The target is large ribosomal subunit protein uL22 from the Microgenomates group.

Target sequence: MLIKAEQKFIRMSSTKLRFVANSIRKMDPERAIAYLEYLPKRAAMPLVKTIKQALANARNNLKLTDNLVIRELSVGEGPRYKRGMAASKGQYHPIVKKTAHIRVILETVEQKKGGKRWDKKLTQSVSEQA

Starting nanobody, numbered sequentially rather than by an antibody scheme: QVQLQESGGGLVQAGGSLRLSCAASGRNIRPVRMGWFRQAPGKEREFVAAVYRVSGTTYYADSVKGRFTISRDNAKNTVFLQMNSLKPEDTAVYYCAGEFVVKSRGRLTENYYWGKGTQVTVSS

Predicted starting complex, target first:
């Protein structure tokens, strides 16, 4: 089952957003949020918001209890806006503001697999610490 | 560094209930998932239940599904395990476990932590 969330017309360049999105594309959604919340990058917060919205859509609106994985995390270019800024002697200087769109698609996977995988990781981590 | 502290274990009669708590402490930690494992004498440690911090999604081992309920308090980085309809087979040391993203020396790493465990004994 696929769950979608989007944010459109984000006041940020698609290049900045895509760079950060690539770093978390292979993570599960919960891990991605935790990682992004630590990043000192302005581009992390729109991604967090969109992923959180997708999780809320799955859990709260559709009442899904299965494990979720990121099927798609894409960043599209949005429209550009020109703004003027007054300068000395009444000159007018255009400023271009870039926008972008984020799409997150989550997919359901078997819950047993998620729980069993976590058990193996925890057991291995304890051995390495000892 | 993350420290996990369990509480709420004890002795209870079959059919009774107990509520376990686990509080996580540490600086610059972000929980991803917290939960419970248990280990009975002479047996391997087994998964019991877990809950994701953000979504609140829960997972249960088949042996406890319907009897145990896991919940969380994100403000205190605490998880709870409500154990109802306890059976002698539930007797074990219950360990809190957690998956965290930890910031150390400017790096973000995934780390897994265990608590010290709390004894739960269910008498016949």
């Amino acid at each position: 089952m696929l769950i979608k969330a989007e944010q459109k017309f984000i006041r940020m360049s698609s290049t900045k957003l895509r760079f950060v999105a690539n770093s978390i594309r292979k993570m599960d959604p919960e891990r991605a949020i935790a990682y992004l919340e630590y990043l000192p990058k302005r581009a992390a917060m729109p991604l967090v918001k969109t992923i959180k919205q997708a999780l809320a859509n799955a859990r709260n609106n559709l009442k899904l209890t299965d494990n979720l994985v990121i099927r798609e995390l894409s960043v599209g270019e949005g429209p550009r806006y020109k703004r003027g800024m007054a300068a000395s002697k009444g000159q007018y200087h255009p400023i271009v503001k870039k926008t972008a769109h984020i799409r997150v698609i989550l997919e359901t996977v078997e819950q047993k697999k998620g729980g069993k995988r976590w058990d193996k990781k925890l057991t291995q981590s304890v051995s390495e610490q000892a | 560094q993350v420290q996990l502290q369990e509480s709420g274990g004890g002795l209870v009669q079959a059919g009774g209930s107990l509520r376990l708590s686990c509080a996580a402490s540490g600086r610059n930690i972000r929980p991803v998932r917290m939960g419970w494992f248990r280990q009975a004498p002479g047996k391997e440690r087994e998964f019991v239940a877990a809950v994701y911090r953000v979504s609140g999604t829960t997972y249960y081992a088949d042996s406890v599904k319907g009897r145990f309920t896991i919940s969380r308090d994100n403000a205190k980085n605490t998880v709870f395990l409500q154990m109802n309809s306890l059976k002698p087979e539930d007797t074990a040391v219950y360990y809190c476990a957690g998956e965290f993203v930890v910031k150390s020396r400017g790096r973000l790493t995934e780390n897994y932590y265990w608590g010290k465990g709390t004894q739960v004994t269910v008498s016949s």

All structures and binding effects described here are computed, and none has been measured in a laboratory.

## Variant 1

N28F+Y113W: no predicted change in binding. In CDR1, the binder's N28 rests against target Y38 and makes a backbone hydrogen bond with it, whereas F28 only grazes that ring. In CDR3, Y113 brushes target L122 and W113 brushes target Q129. Neither larger side chain finds much surface to cover, and the starting design remains the template.

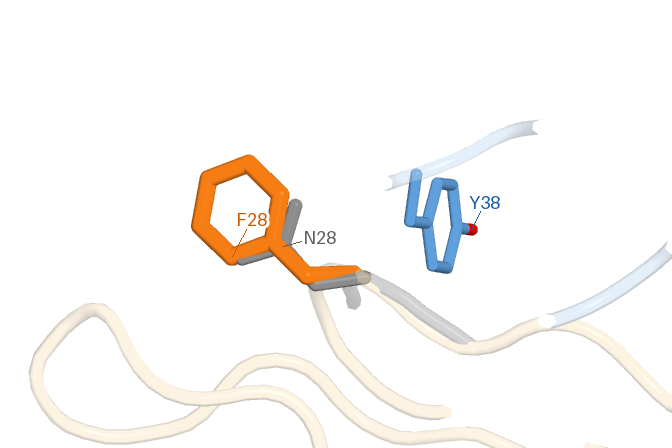
N28F beside target Y38, with the old side chain in gray, the new one in orange and target residues in blue. The close-ups each come from a single predicted structure, whose polar contacts are dashed; the discussion ignores those that don't recur across predictions.

## Variant 2

For R33I+E110L, the predicted result is a gain in binding over the template. R33 in CDR1 lies against target W118 but puts a positive charge near target R31. Isoleucine keeps the tryptophan contact and removes the likely repulsion. In CDR3, L110 gives up the salt bridge from E110 to target R31 while still touching that side chain. This comparison cannot divide the credit, and both edits enter the template.

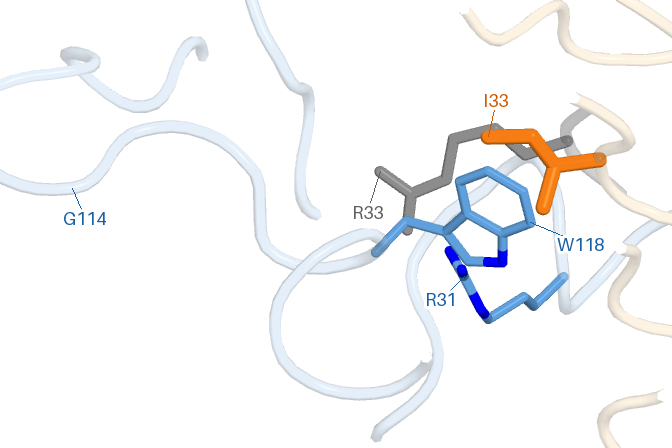
R33I with target R31 and W118.

## Variant 3

With L108P, the predicted affinity rises. Leucine and proline at this CDR3 position contact the same target residues, Y35, Y38 and L39, so the contacts alone do not explain the gain. Proline may stiffen the loop in a useful shape while still offering a nonpolar surface. P108 is carried forward.

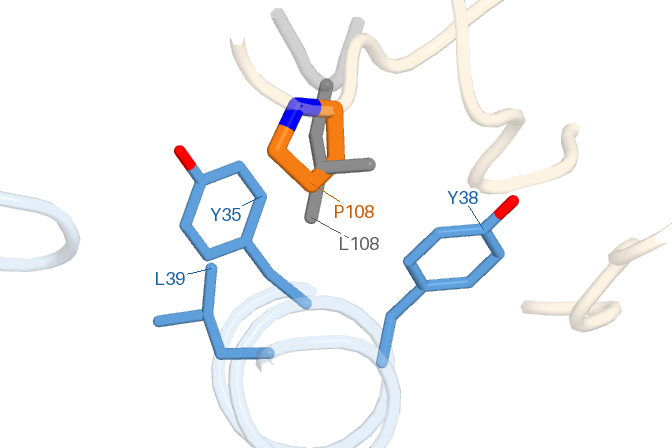
L108P with target Y35, Y38 and L39.

## Variant 4

When R53K+L110Y is introduced, predicted binding is greatly weakened. R53 in CDR2 forms a salt bridge with target E37, while K53 has no lasting partner. Y110 keeps the leucine's contact with target R31 and adds a hydrogen bond to its backbone, yet the pair still fares badly. The template is unchanged.

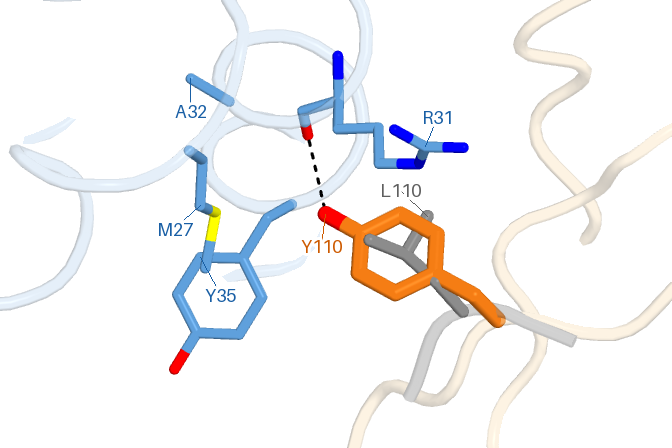
L110Y with target M27, R31, A32 and Y35.

## Variant 5

S55Y+K103I: a worse binder, by prediction. Y55 in CDR2 spreads across target E30, I33, K52 and L55, but lacks the serine's hydrogen bond to E30. In CDR3, I103 loses the lysine's packing and backbone hydrogen bond with target Y38. The added aromatic surface apparently cannot offset these losses, and both edits are dropped.

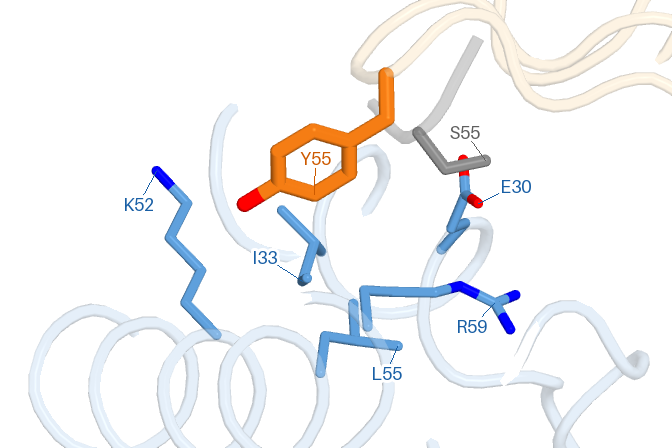
S55Y with target E30, I33, K52 and L55.

## Variant 6

The N28T+Y59R variant shows a loss in computed binding relative to the template. T28 stays against target Y38, without the backbone hydrogen bond. In CDR2, Y59 leans on target K116, whereas R59 merely skims target D66 and forms no salt bridge. Either edit could be responsible, and neither is kept.

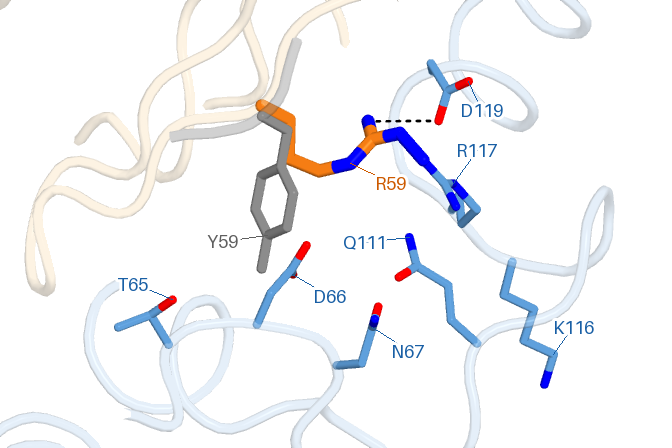
Y59R with target D66, N67 and K116.

## Variant 7

With E99P, the modelled affinity falls. E99 in CDR3 lies along target R31 and pairs with its charge. Proline does neither and makes only faint contact with target L122. Losing the salt bridge is the likely cost, though proline may also strain the loop here. E99 stays.

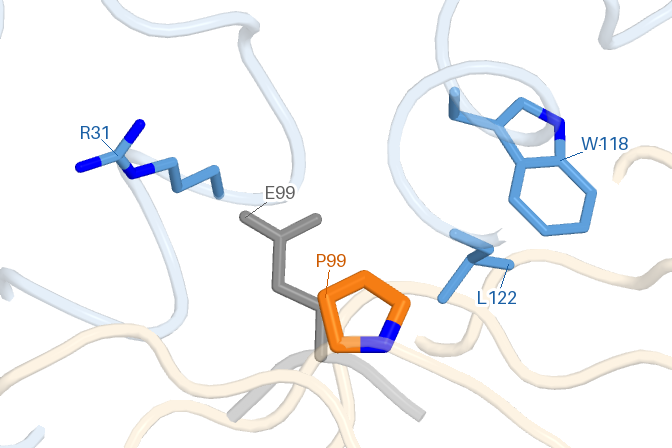
E99P with target R31, W118 and L122.

## Variant 8

When P108G is introduced, binding is predicted to weaken. The binder's proline covers target Y35, Y38 and L39, while glycine retains just a slight touch on Y35. Since leucine also covers this patch, the position seems to need a nonpolar side chain, with rigidity a possible bonus. P108 stays.

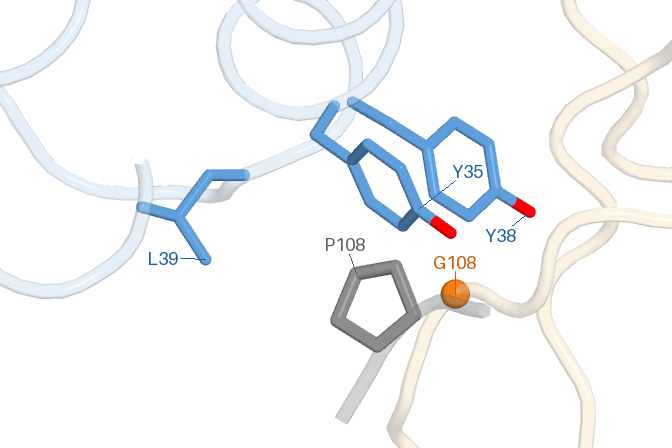
P108G with target Y35, Y38 and L39.

## Variant 9

R53K: a worse predicted binder. On its own, the binder's K53 again fails to pair with target E37 and only brushes target E30. Arginine's longer reach and broad guanidinium group probably matter as well as its charge, so R53 stays. The drop is smaller than for R53K+L110Y, suggesting that Y110 adds a cost of its own in that pair.

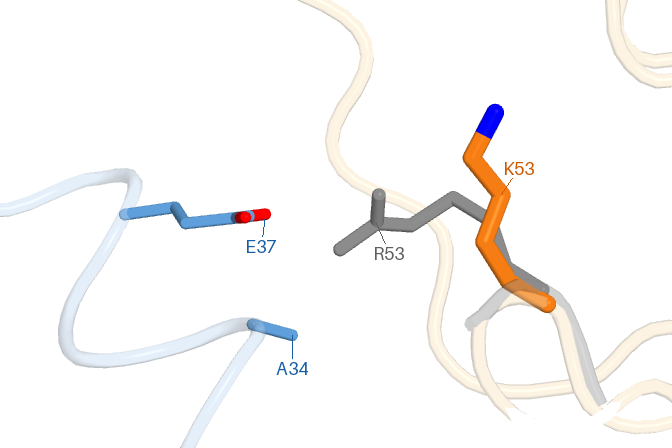
R53K with target A34 and E37.

## Variant 10

For I33R, the computed result is a loss in binding against the template. The restored arginine touches target W118 just as isoleucine does, but again sits near target R31. This reversal isolates one edit of variant 2 and supports the idea that removing the like charge helps. The binder keeps I33.

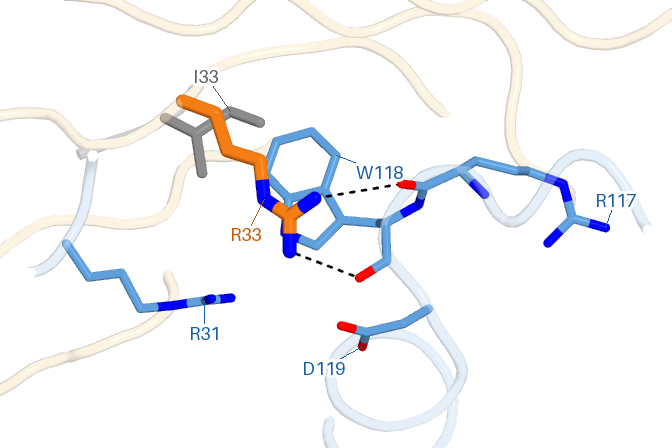
I33R with target R31 and W118.

## Variant 11

With G98D+Y112M, the expected affinity falls. In CDR3, G98 lightly touches target W118 and L122, and D98 makes no stable contact with the target. Y112 lies across target K121, L122 and S125, of which methionine retains only L122. Both positions lose contact, so the blame cannot be assigned, and the template stands.

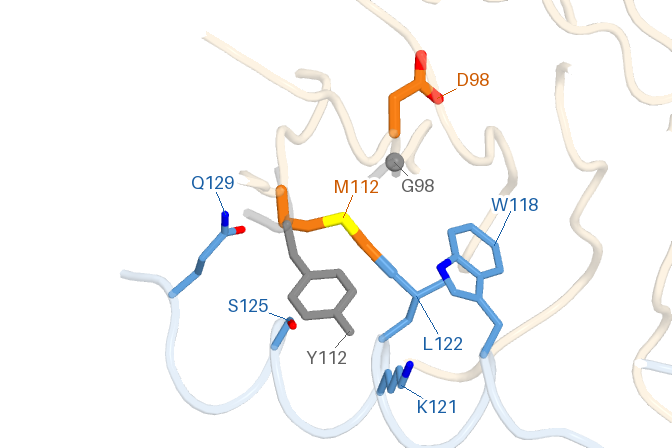
Y112M and G98D with target W118, K121, L122 and S125.

## Variant 12

When S55A is introduced, modelled binding is weakened. The binder's A55 makes backbone hydrogen bonds with target E30 and R59, but loses the serine's side-chain bond to E30 and its contact with target L55. Y55 lacks that bond too, which points to the value of a small, well-placed hydroxyl. S55 stays.

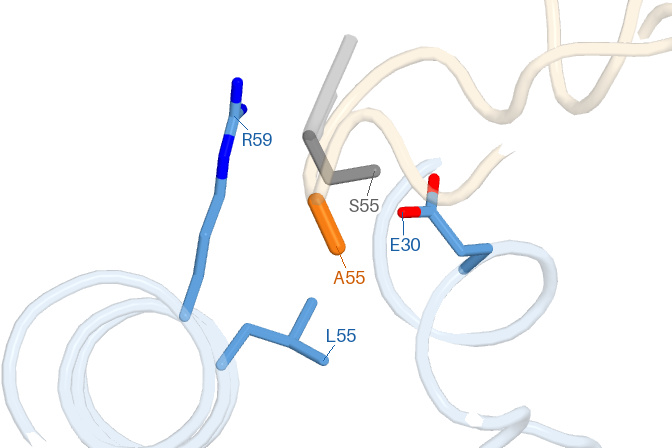
S55A with target E30, L55 and R59.

## Variant 13

Y52R+Y59K: a much worse binder, as computed. R52 in CDR2 keeps the tyrosine's contact with target E30 and gains a salt bridge to target D28. K59 leaves target K116 and hardly reaches target Q111. Both variants with a basic residue at binder position 59 lose ground, perhaps because target K116 and R117 are nearby, but each carries a second edit. Both tyrosines stay.

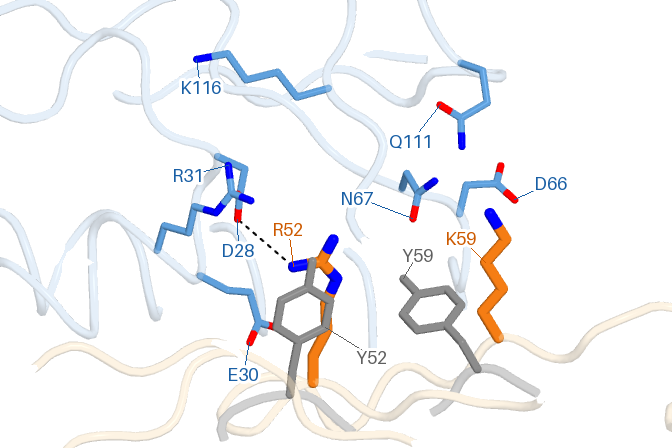
Y59K and Y52R with target D28, E30, Q111 and K116.

## Variant 14

The G98S variant gives a predicted loss in binding relative to the template. Serine gives up the glycine's light contacts with target W118 and L122 and gains none. Such marginal contacts explain little, and the base of CDR3 may simply need glycine's small size or backbone freedom. G98 stays.

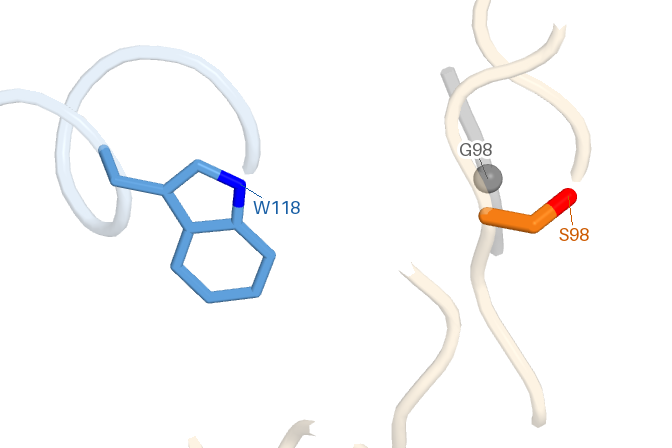
G98S with target W118.

## Variant 15

With Y112D, the predicted affinity rises. The binder's tyrosine lies against target K121, L122 and S125. Aspartate keeps the L122 contact, forms a salt bridge with K121 and accepts a hydrogen bond from target W118. These polar partners seem to be worth more than the ring's bulk, and methionine offers neither interaction. D112 joins the template.

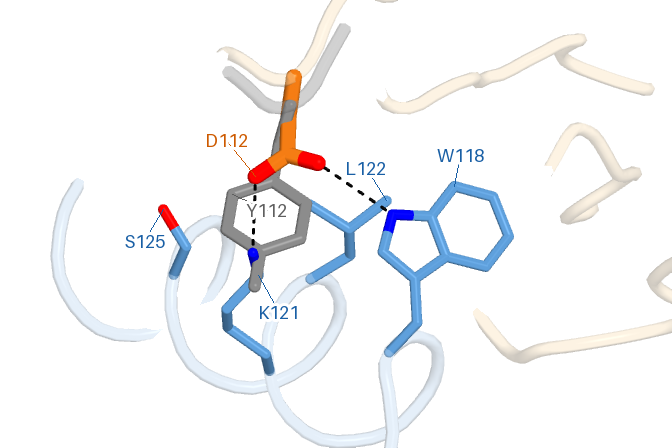
Y112D with target W118, K121, L122 and S125.

## Variant 16

When G98H is introduced, computed binding is weakened. Histidine, like glycine, only grazes target W118, so the contacts do not account for the loss. Aspartate, serine and histidine all appear in weaker variants, consistent with a structural role for the binder's G98, which stays.

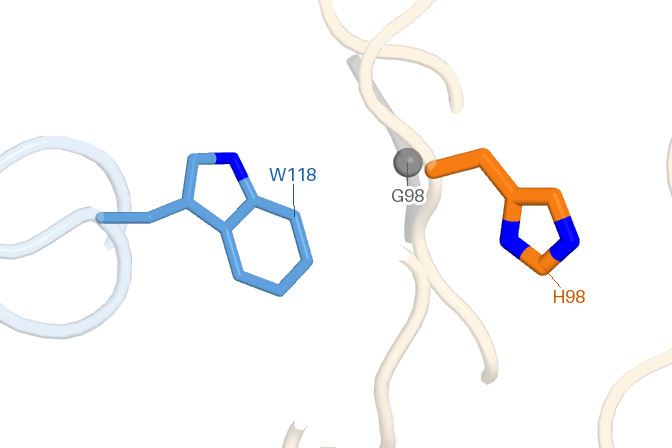
G98H with target W118.

## Variant 17

I33Y+A97V: no real change in predicted binding. The binder's Y33 keeps the contact with target W118 and extends to target K121, while V97 in CDR3 loses the alanine's contact with W118. The binder also shifts on the target, so gains and losses may cancel. The template is retained.

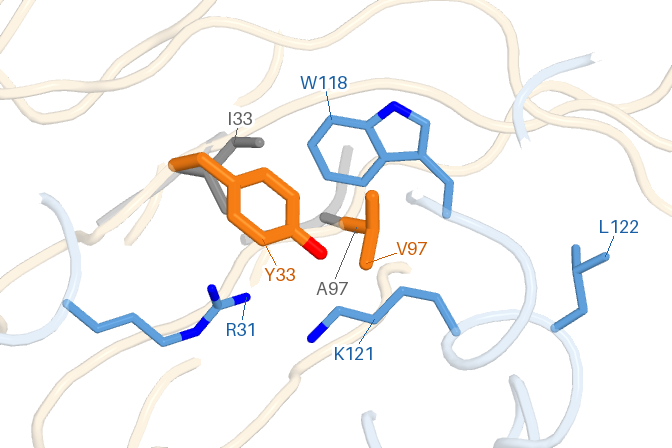
I33Y and A97V with target R31, W118, K121 and L122.

## What the predictions favor

The best design overall is the starting nanobody with R33I+L108P+E110L+Y112D. It is predicted to bind far better than the start, with a confidently modelled interface.

Final sequence: QVQLQESGGGLVQAGGSLRLSCAASGRNIRPVIMGWFRQAPGKEREFVAAVYRVSGTTYYADSVKGRFTISRDNAKNTVFLQMNSLKPEDTAVYYCAGEFVVKSRGRPTLNDYWGKGTQVTVSS

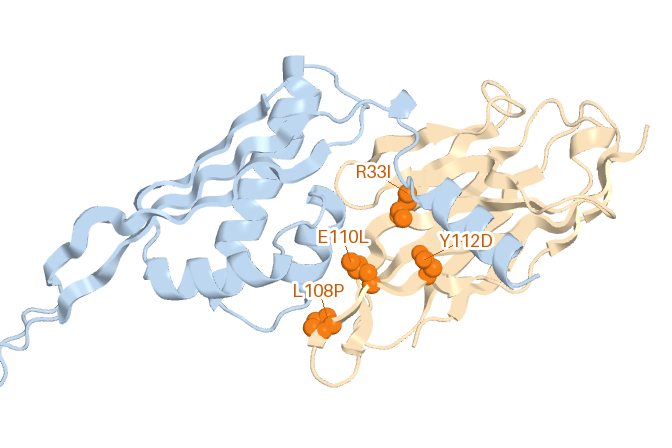
The final complex, with the target in pale blue, the binder in pale orange and the side chains that differ from the start as orange spheres.

The predictions favor nonpolar cover on two target patches. Around target W118 and L122, it comes from the binder's I33, A50 and A97, with framework F37 and W114. Around target Y35, Y38 and L39, it comes mainly from V101 and P108, where proline does better than leucine or glycine. Binder N28, R30 and K103 also meet Y38.

The target's charged residues call for specific partners. Binder E99 pairs with target R31 and K121, D112 with target K121, and R53 with target E37, while the hydroxyl of S55 bonds to target E30. Binder L110 rests against target R31, although its benefit is never isolated. Tyrosines at binder positions 52 and 59 look worth keeping, on evidence from paired edits only.

The predictions argue against a positive charge at binder position 33, lysine at 53, proline at 99, glycine at 108 and replacing S55 or G98. An extra salt bridge or a larger ring does not guarantee a gain, especially when the same variant gives up an existing interaction.